The surface this nanobody covers combines exposed strands, the loops beside them and both ends of the target chain. It belongs to a cyanophage baseplate Pam3 plug gp18 domain-containing protein from Carnobacteriaceae.

Target sequence: MKYNSYISFSAEEIPVKFEVKLGNDIFVLGINHNREFNFLTVDLFDVNKNSIVLGEKLLLRQPLFEGLVDSRLPAPTIIPYDNSNMEQRATILNICKTVFLYIDDGGV

Starting nanobody: QVQLQESGGGLVQAGSSLRLACAATGSLDSFYRVGWYRQAPGKQRGMVAIIRRSGSAYYADSVKGRFTISRDNAKNTVYLQMNSLKPEDTATYYCHARSIDDGGSDPDFADYWGQGTQVTVSS

Here is the predicted structure of the unmutated complex.
């Protein structure tokens, strides 16, 4: 994909929170690991650390935050994607290695 | 197959308003984002505004505060309200919609473009 960018972080840091610029606004993303069922989740906060979304599952090829109608959501889209085309799902073992959080900020 | 049809362009004087509409033949809910892009002669096509299914919108700096994107799901239509138009806004305006395609080893997108509508702003 010619115009791909992705969110850079270290899987070893999970659970992790970090700032990300999405469009004109700064947000805080939290990446967490649910050990009980072995999946990853995302939390979204505004710049003042107020929660917008908590515990959304990272699913391959599913744009984040699509099930919500909330004006606080960023317009750039975050899409978990498998660059290897060999993975079944996003896991603690493959995130930031073969599975990445792709940002679509309106480039074509 | 999805088709997008723009309307509402025209020739206006600086300071005027125009409202562009983009009608889709399929459901807008098929797309995770829809937007308006513009291209002036000799320039590359650039993003003007995008809107997600959620209603969240994002604007190019040059139009922020003057343009408003909105969507009407009942009419399967996306609008661009353009206020305080300037000669620099002169361009062909294109409607664009994007969904996820399930092919390939990278993020693949299905991109749909309208034919464009001309906006000309005279000084």
């Amino acid at each position: 994909m010619k115009y791909n960018s992705y969110i850079s972080f270290s899987a070893e840091e999970i659970p992790v929170k970090f700032e990300v610029k999405l469009g004109n606004d700064i947000f805080v993303l939290g990446i967490n690991h649910n050990r009980e069922f072995n999946f990853l989740t995302v939390d979204l906060f505004d710049v003042n650390k107020n929660s917008i979304v908590l515990g959304e599952k990272l699913l391959l090829r599913q744009p984040l935050f699509e099930g919500l109608v909330d004006s606080r959501l960023p317009a750039p889209t975050i899409i978990p994607y498998d660059n290897s085309n060999m993975e079944q799902r996003a896991t603690i073992l493959n995130i930031c290695k073969t599975v990445f959080l792709y940002i679509d900020d309106g480039g074509v | 197959q999805v088709q997008l049809q723009e309307s509402g362009g025209g020739l206006v004087q600086a300071g005027s308003s125009l409202r562009l509409a983009c009608a889709a033949t399929g459901s807008l809910d098929s797309f995770y984002r829809v937007g308006w892009y513009r291209q002036a002669p000799g320039k590359q096509r650039g993003m003007v505004a995008i809107i997600r299914r959620s209603g969240s919108a994002y604007y190019a700096d040059s139009v922020k505060g003057r343009f408003t994107i909105s969507r009407d799901n009942a009419k399967n239509t996306v609008y661009l309200q353009m206020n305080s138009l300037k000669p620099e806004d002169t361009a062909t305006y294109y409607c664009h919609a994007r969904s996820i395609d399930d092919g390939g080893s990278d993020p693949d997108f299905a991109d749909y473009w309208g034919q464009g509508t001309q906006v000309t702003v005279s000084s």

Every structure and effect here comes from computational prediction, with nothing measured in a lab. Numbering runs sequentially along each chain, not by an antibody scheme. Mutated residues always belong to the binder, and the partners they touch to the target. Each step is compared with the working design, the best so far.

What is the impact of alanine in place of Gly104 and leucine in place of Pro107? In CDR3, the glycine backbone hydrogen-bonds to target Tyr81, and the proline rests against Tyr81 and Tyr102. Predicted binding strength increases, and both mutations enter the working design. Ala104 keeps the bond, while Leu107 reaches Tyr3 as well as both original tyrosines. Leucine plausibly fills this aromatic patch better, though neither mutation is tested alone. Binder Tyr58 also gains contact with target Leu73 and Pro74.

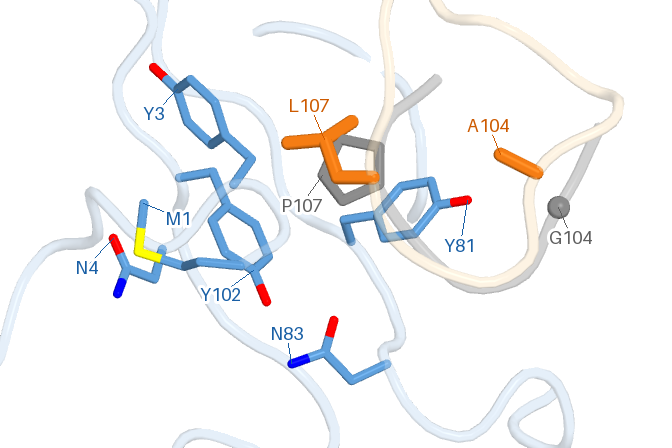
Leu107 and Ala104 near target Tyr3, Tyr81 and Tyr102, with old side chains gray, new ones orange and target residues blue. Dashes in these pictures mark polar contacts in a single prediction; the description keeps to bonds found in a majority of the models.

How is binding affected by lysine in place of Ser56 and proline in place of Leu107? The CDR2 serine grazes the target loop around Asp70, while the leucine meets the three tyrosines. Very negatively, the prediction says. Lys56 bonds to the Ser71 backbone and touches Leu73, but Pro107 only brushes Tyr81. Lost aromatic packing may outweigh the lysine's new contacts.

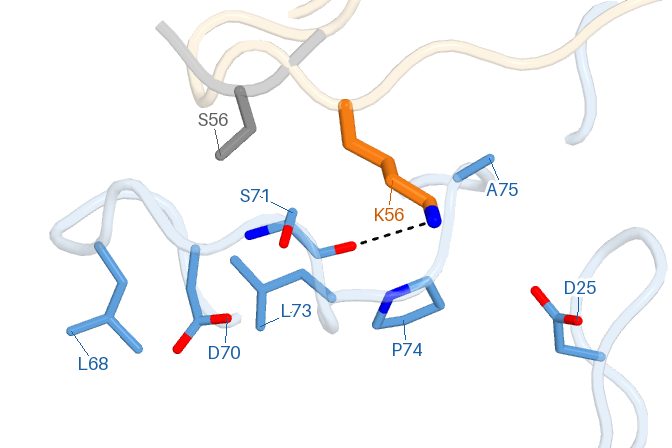
Lysine in place of Ser56, near target Asp70, Ser71 and Leu73.

Before ordering glycine in place of Ser54, proline in place of Asp102 and glutamate in place of Asp106, should we expect harm? Ser54 touches target Glu66 and bonds to the Leu68 backbone, Asp102 forms a salt bridge with Arg61, and Asp106 touches Lys2. No, the set is predicted to be essentially neutral, and the working design stands. Glu106 still meets Lys2, but the bridge and Ser54's bond disappear. A new bond from binder Ser56 to the target Asp70 backbone may compensate.

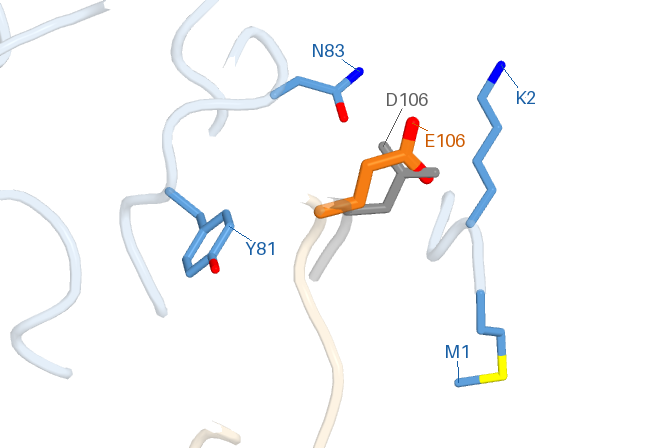
Glutamate in place of Asp106, near target Lys2, Tyr81 and Asn83.

Is it worth putting histidine in place of Arg33 and asparagine in place of Phe109? The CDR1 arginine pairs with target Asp104, and the phenylalanine lies against Tyr3, Ile79 and Asp104. Probably not; binding is predicted to fall. His33 hydrogen-bonds to Thr77 and the Ala75 backbone, while Asn109 hardly reaches Asp104. These bonds seem a poor exchange for a salt bridge and a well-packed ring.

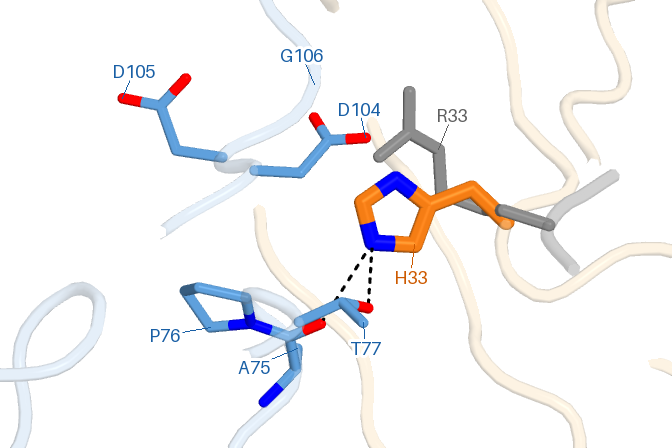
Histidine in place of Arg33, near target Ala75, Thr77 and Asp104.

What happens to binding strength with histidine in place of Ile100 and arginine in place of Leu107? Ile100, in CDR3, sits against target Arg61, Pro63 and Ile79, and Leu107 occupies the tyrosine patch. Predicted strength decreases sharply. The binder cannot be placed reliably, so its new contacts are unknown. Polar groups may be poor substitutes at two sites of hydrophobic packing.

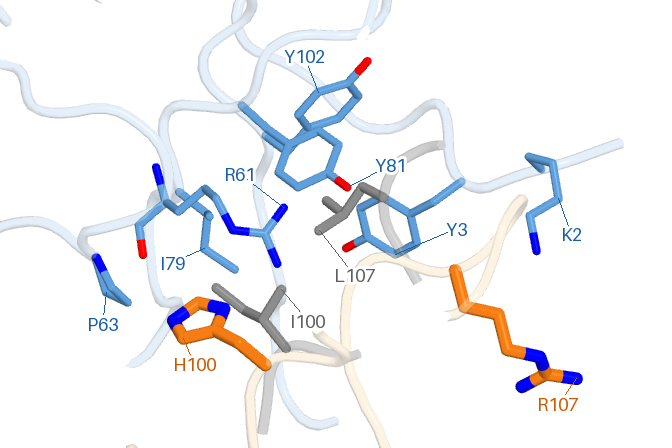
His100 and Arg107 laid onto the earlier pose, near target Arg61, Ile79 and Tyr81.

How does binding respond to phenylalanine in place of Tyr58 and proline in place of Leu107? The CDR2 tyrosine covers target Leu73, Pro74 and Ala75, bonding to the backbone there, while the leucine touches Tyr3, Tyr81 and Tyr102. Negatively, as modelled. Phe58 moves to Gly23 and Asn24, and Pro107 contacts Arg61 and Tyr81 but misses Tyr3 and Tyr102. Either rearrangement could account for the loss.

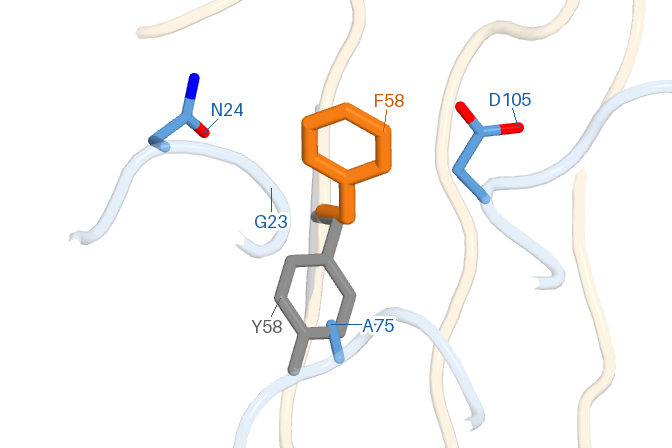
Phenylalanine in place of Tyr58, with the old binder laid onto the new pose, near target Gly23 and Asn24.

Would it hurt to order leucine in place of Ser56 and glutamine in place of Ile100? The serine skims the target's Asp70 loop, and the isoleucine contacts Arg61, Pro63 and Ile79. Yes, predicted binding suffers badly. No dependable complex emerges. Leucine might crowd the loop, and glutamine's amide might suit Pro63 and Ile79 poorly.

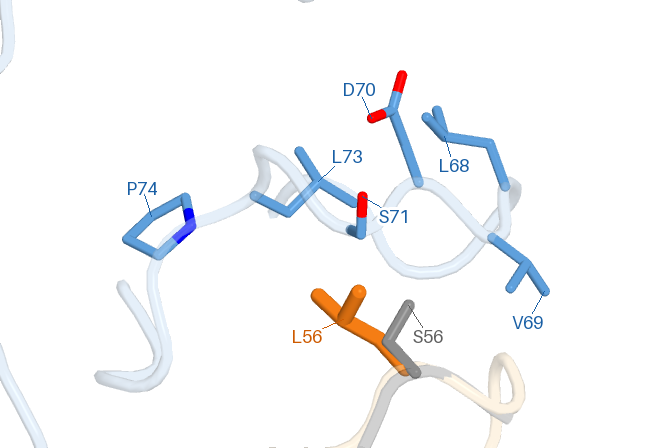
Leucine in place of Ser56, overlaid on the earlier pose near target Leu68, Asp70 and Leu73.

Are valine in place of Ser54 and glutamate in place of Tyr58 worthwhile? Both old side chains bond to target backbone, the serine at Leu68 and the tyrosine at Leu73 and Pro74. Probably not; a steep fall is predicted. Val54 touches Glu66, Gly67 and Val69 without that bond, and Glu58 retains only Ala75. Trading a ring for a charge on a nonpolar stretch is a likely cost, although valine may contribute.

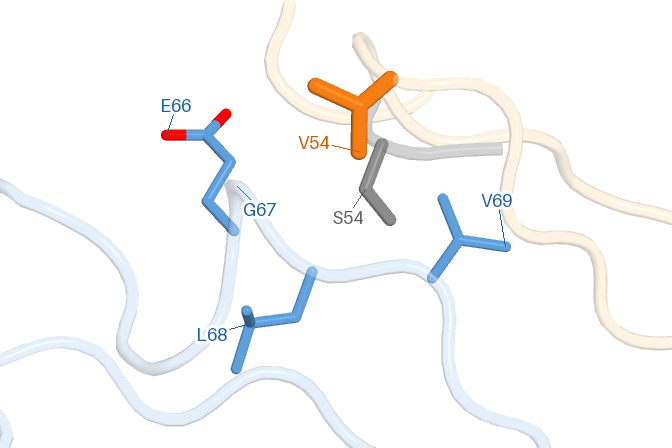
Valine in place of Ser54, near target Glu66, Gly67 and Val69.

What is the effect of aspartate in place of Ile100 and glutamate in place of Asp102? Both old residues meet target Arg61, Asp102 through a salt bridge, and Ile100 also covers Pro63 and Ile79. Computed binding strength drops greatly. The pose is too uncertain to read, but the nearby arginine probably cannot offset the cost of putting a carboxylate against hydrophobic side chains.

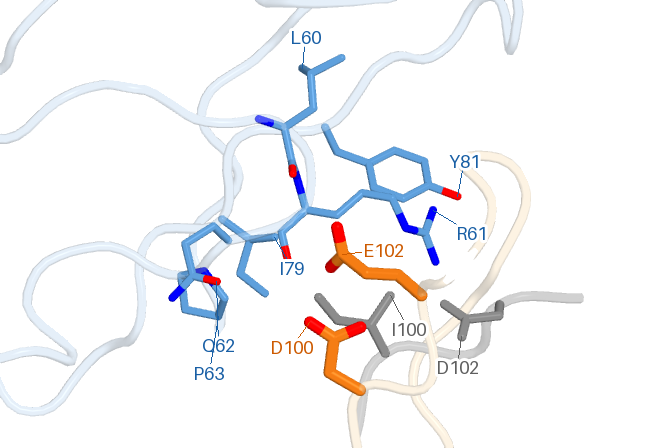
Asp100 and Glu102 laid onto the earlier pose, near target Arg61, Pro63 and Ile79.

How is binding affected by arginine in place of Tyr32, threonine in place of Ile100 and isoleucine in place of Phe109? All three old residues touch target Ile79, and Tyr32, in CDR1, also covers Pro63 and Thr77 and bonds to Asp104. The predicted effect is strongly negative. The binder shifts: Arg32 keeps only Pro63, Thr100 has no lasting partner, and Ile109 just grazes Tyr3. Together the mutations appear to dismantle the hydrophobic cluster around Ile79.

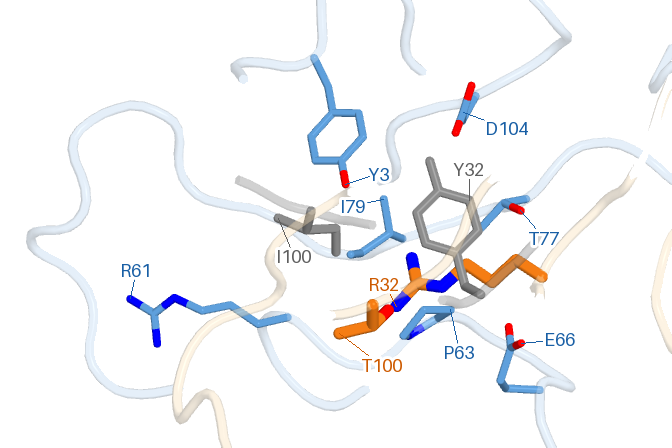
Arg32 and Thr100 near target Pro63, Thr77, Ile79 and Asp104.

Before aspartate goes on the order sheet in place of each of Arg52, Ser54 and Ile100, does it hurt binding? Arg52 forms a salt bridge with target Glu66 and bonds to the Leu64 backbone, Ser54 also touches Glu66, and Ile100 covers Pro63 and Ile79. Yes, binding is expected to suffer severely. With no trustworthy pose, the cause is conjecture: two acids near Glu66 could be repelled, while the third removes hydrophobic packing.

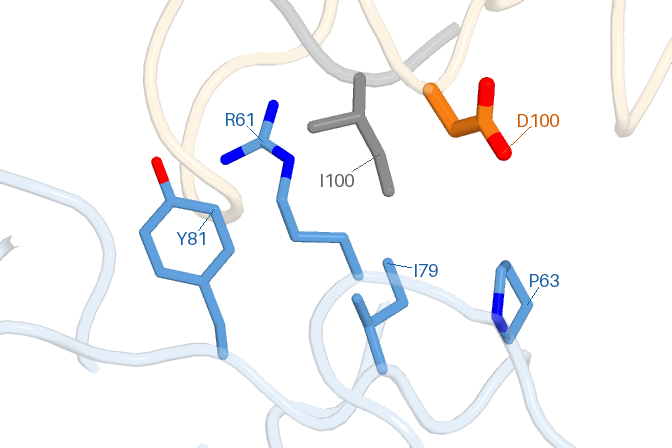
Aspartate in place of Ile100, overlaid on the earlier pose near target Arg61, Pro63 and Ile79.

Is it worth trying glycine in place of Ser54, phenylalanine in place of Tyr58 and glutamate in place of Asp106? The serine bonds to target Leu68, the tyrosine bonds to and covers the stretch around Pro74, and the aspartate touches Lys2. Probably, yes. A gain is predicted, and all three join the working design. Phe58 stays on Leu73, Pro74 and Ala75, suggesting that the ring matters more than the hydroxyl. Glu106 keeps Lys2, and Gly54 makes little contact but may let binder Ser56 form its new bond to the target Asp70 backbone. Each mutation has appeared before in other company without a gain, so none earns sole credit.

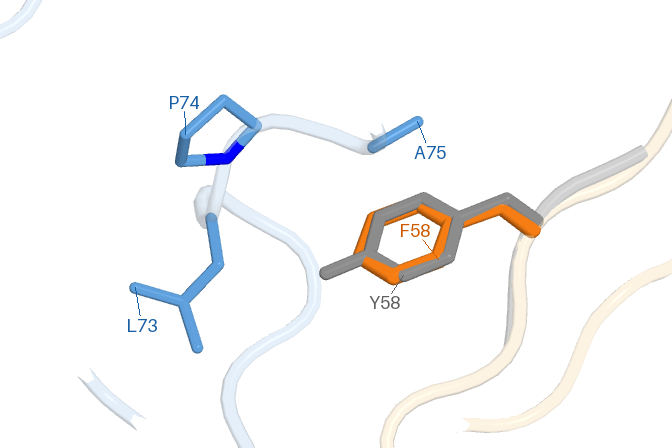
Phenylalanine in place of Tyr58, near target Leu73, Pro74 and Ala75.

What is the impact of serine in place of Gly54, lysine in place of Ser56 and proline in place of Phe109? Gly54 skims the target loop, Ser56 bonds to its backbone at Leu68 and Asp70, and Phe109 contacts Tyr3, Ile79 and Asp104. Predicted binding strength decreases steeply, and the binder has no settled position. Since earlier working designs accommodate Ser54, suspicion falls more on lysine's bulk and on proline, which removes a ring's broad packing surface and constrains CDR3.

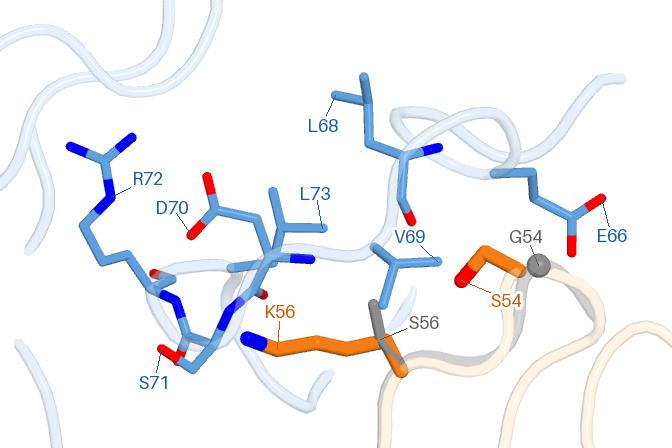
Lys56 and Ser54 laid onto the earlier pose, near target Glu66, Leu68 and Asp70.

How does binding fare with alanine in place of both Tyr32 and Gly54, and valine in place of Phe58? Tyr32 covers target Pro63, Thr77, Ile79 and Asp104, Gly54 lies lightly by Glu66, and Phe58 spans Leu73 to Ala75. Much worse, by prediction. No reliable contacts can be read, but shrinking two aromatic side chains probably leaves too little surface for packing.

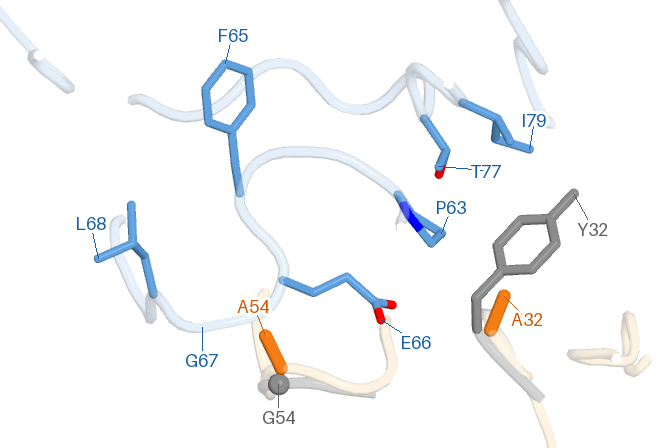
Ala32 and Ala54 laid onto the earlier pose, near target Pro63, Glu66 and Thr77.

Would ordering phenylalanine in place of Tyr32 and leucine in place of Glu106 hurt binding? The tyrosine bonds to target Asp104 alongside its ring contacts, and the glutamate touches Lys2. No, the computed effect is essentially neutral, and neither is carried forward. Phe32 loses Asp104 but keeps Pro63, Thr77 and Ile79, while Leu106 turns to Asn83. The ring seems to do most of the work at position 32.

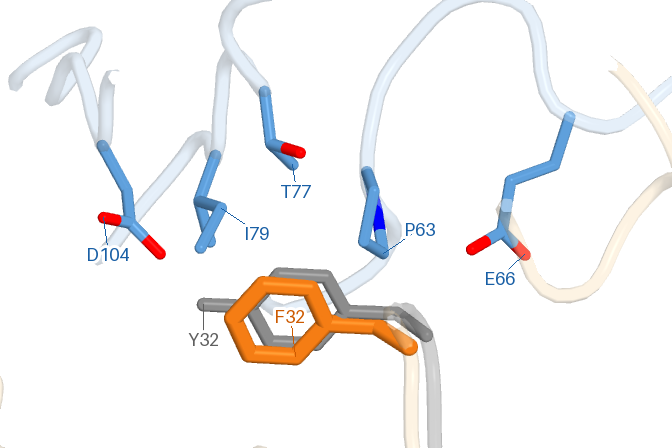
Phenylalanine in place of Tyr32, near target Pro63, Thr77, Ile79 and Asp104.

Is there value in aspartate in place of Glu106 and proline in place of Leu107? The glutamate meets target Lys2, and the leucine Tyr3, Tyr81 and Tyr102. Probably not; binding is predicted to weaken. Asp106 makes only glancing contacts, and Pro107 misses Tyr3. Every variant restoring this proline fares worse, which suggests that leucine's reach matters, though another mutation always accompanies it.

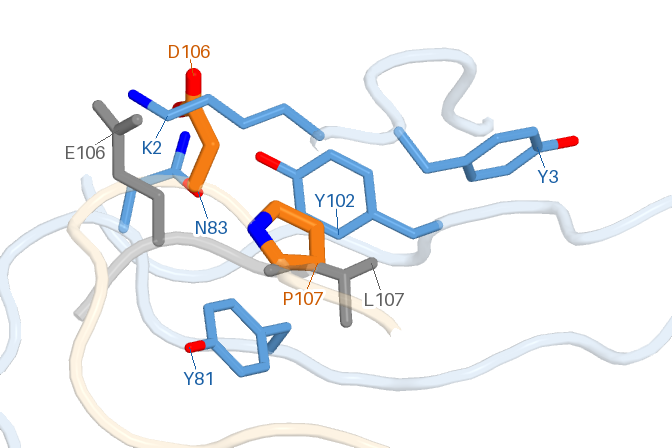
Pro107 and Asp106 near target Lys2, Tyr3, Tyr81 and Tyr102.

What do tryptophan in place of Gly55, glutamine in place of Ile100 and leucine in place of Ser105 do to binding strength? Gly55 brushes target Val69, Ile100 rests on Arg61 and Ile79, and Ser105 touches Asn85. Modelled strength decreases greatly, leaving no credible pose. Tryptophan may crowd the loop, and glutamine again makes position 100 polar, but the three effects cannot be separated.

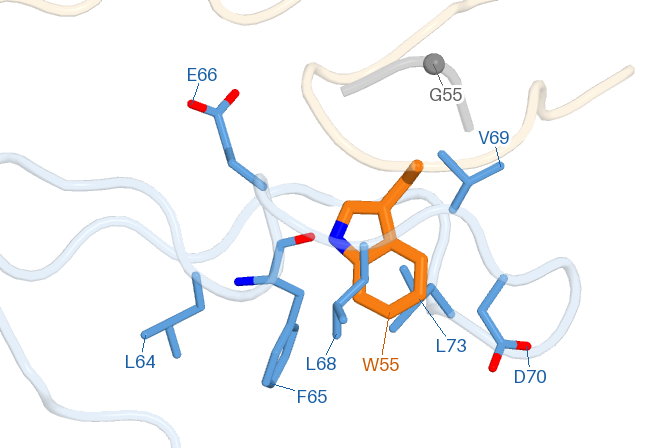
Tryptophan in place of Gly55, overlaid on the earlier pose near target Leu68, Val69 and Asp70.

How is binding affected by tryptophan in place of Arg52 and valine in place of Phe58? The arginine now bonds to the target backbone from Pro74 to Pro76, beside the phenylalanine on Leu73 to Ala75. Very negatively, according to the prediction. The new arrangement is uncertain, but tryptophan probably cannot reproduce arginine's spread of hydrogen bonds, and valine would cover less than a ring.

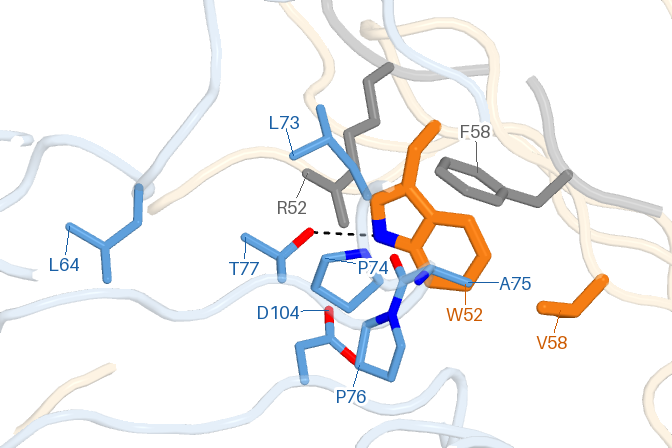
Trp52 and Val58 near target Leu73, Pro74, Ala75 and Pro76.

The best design overall comes from the twelfth step and is predicted to bind far better than the start. It carries Gly54, Phe58, Ala104, Glu106 and Leu107.

Final sequence: QVQLQESGGGLVQAGSSLRLACAATGSLDSFYRVGWYRQAPGKQRGMVAIIRRGGSAFYADSVKGRFTISRDNAKNTVYLQMNSLKPEDTATYYCHARSIDDGASELDFADYWGQGTQVTVSS

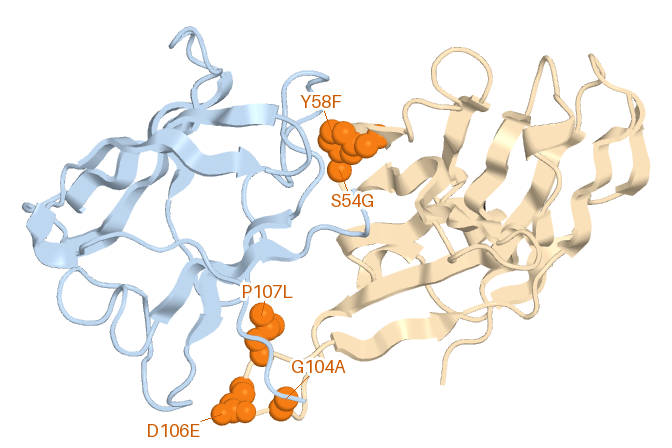
The whole final complex, with the target pale blue, the binder pale orange and side chains that differ from the start as orange spheres.

Against this target, the predictions favor hydrophobic packing framed by polar contacts. The binder's aromatic ring at position 32, Ile100 and Phe109 surround target Ile79. Leu107 spans the target's Tyr3, Tyr81 and Tyr102, and a ring at binder position 58 covers target Leu73 to Ala75. Around them, binder Arg33 and Arg98 pair with target Asp104, Arg53 with target Glu66, and Asp102 with target Arg61. Binder Arg52 and a small Ser56 hydrogen-bond to the target's loop backbone.

The predictions leave some freedom at binder position 106, allow glycine or serine at 54, and do not require hydroxyls at 32 or 58. They disfavor polar or charged residues at 100, proline at 107, bulk at 56, replacing Arg52, and losing the aromatic rings at 32, 58 or 109. Because every step combines mutations, each of these preferences remains an inference.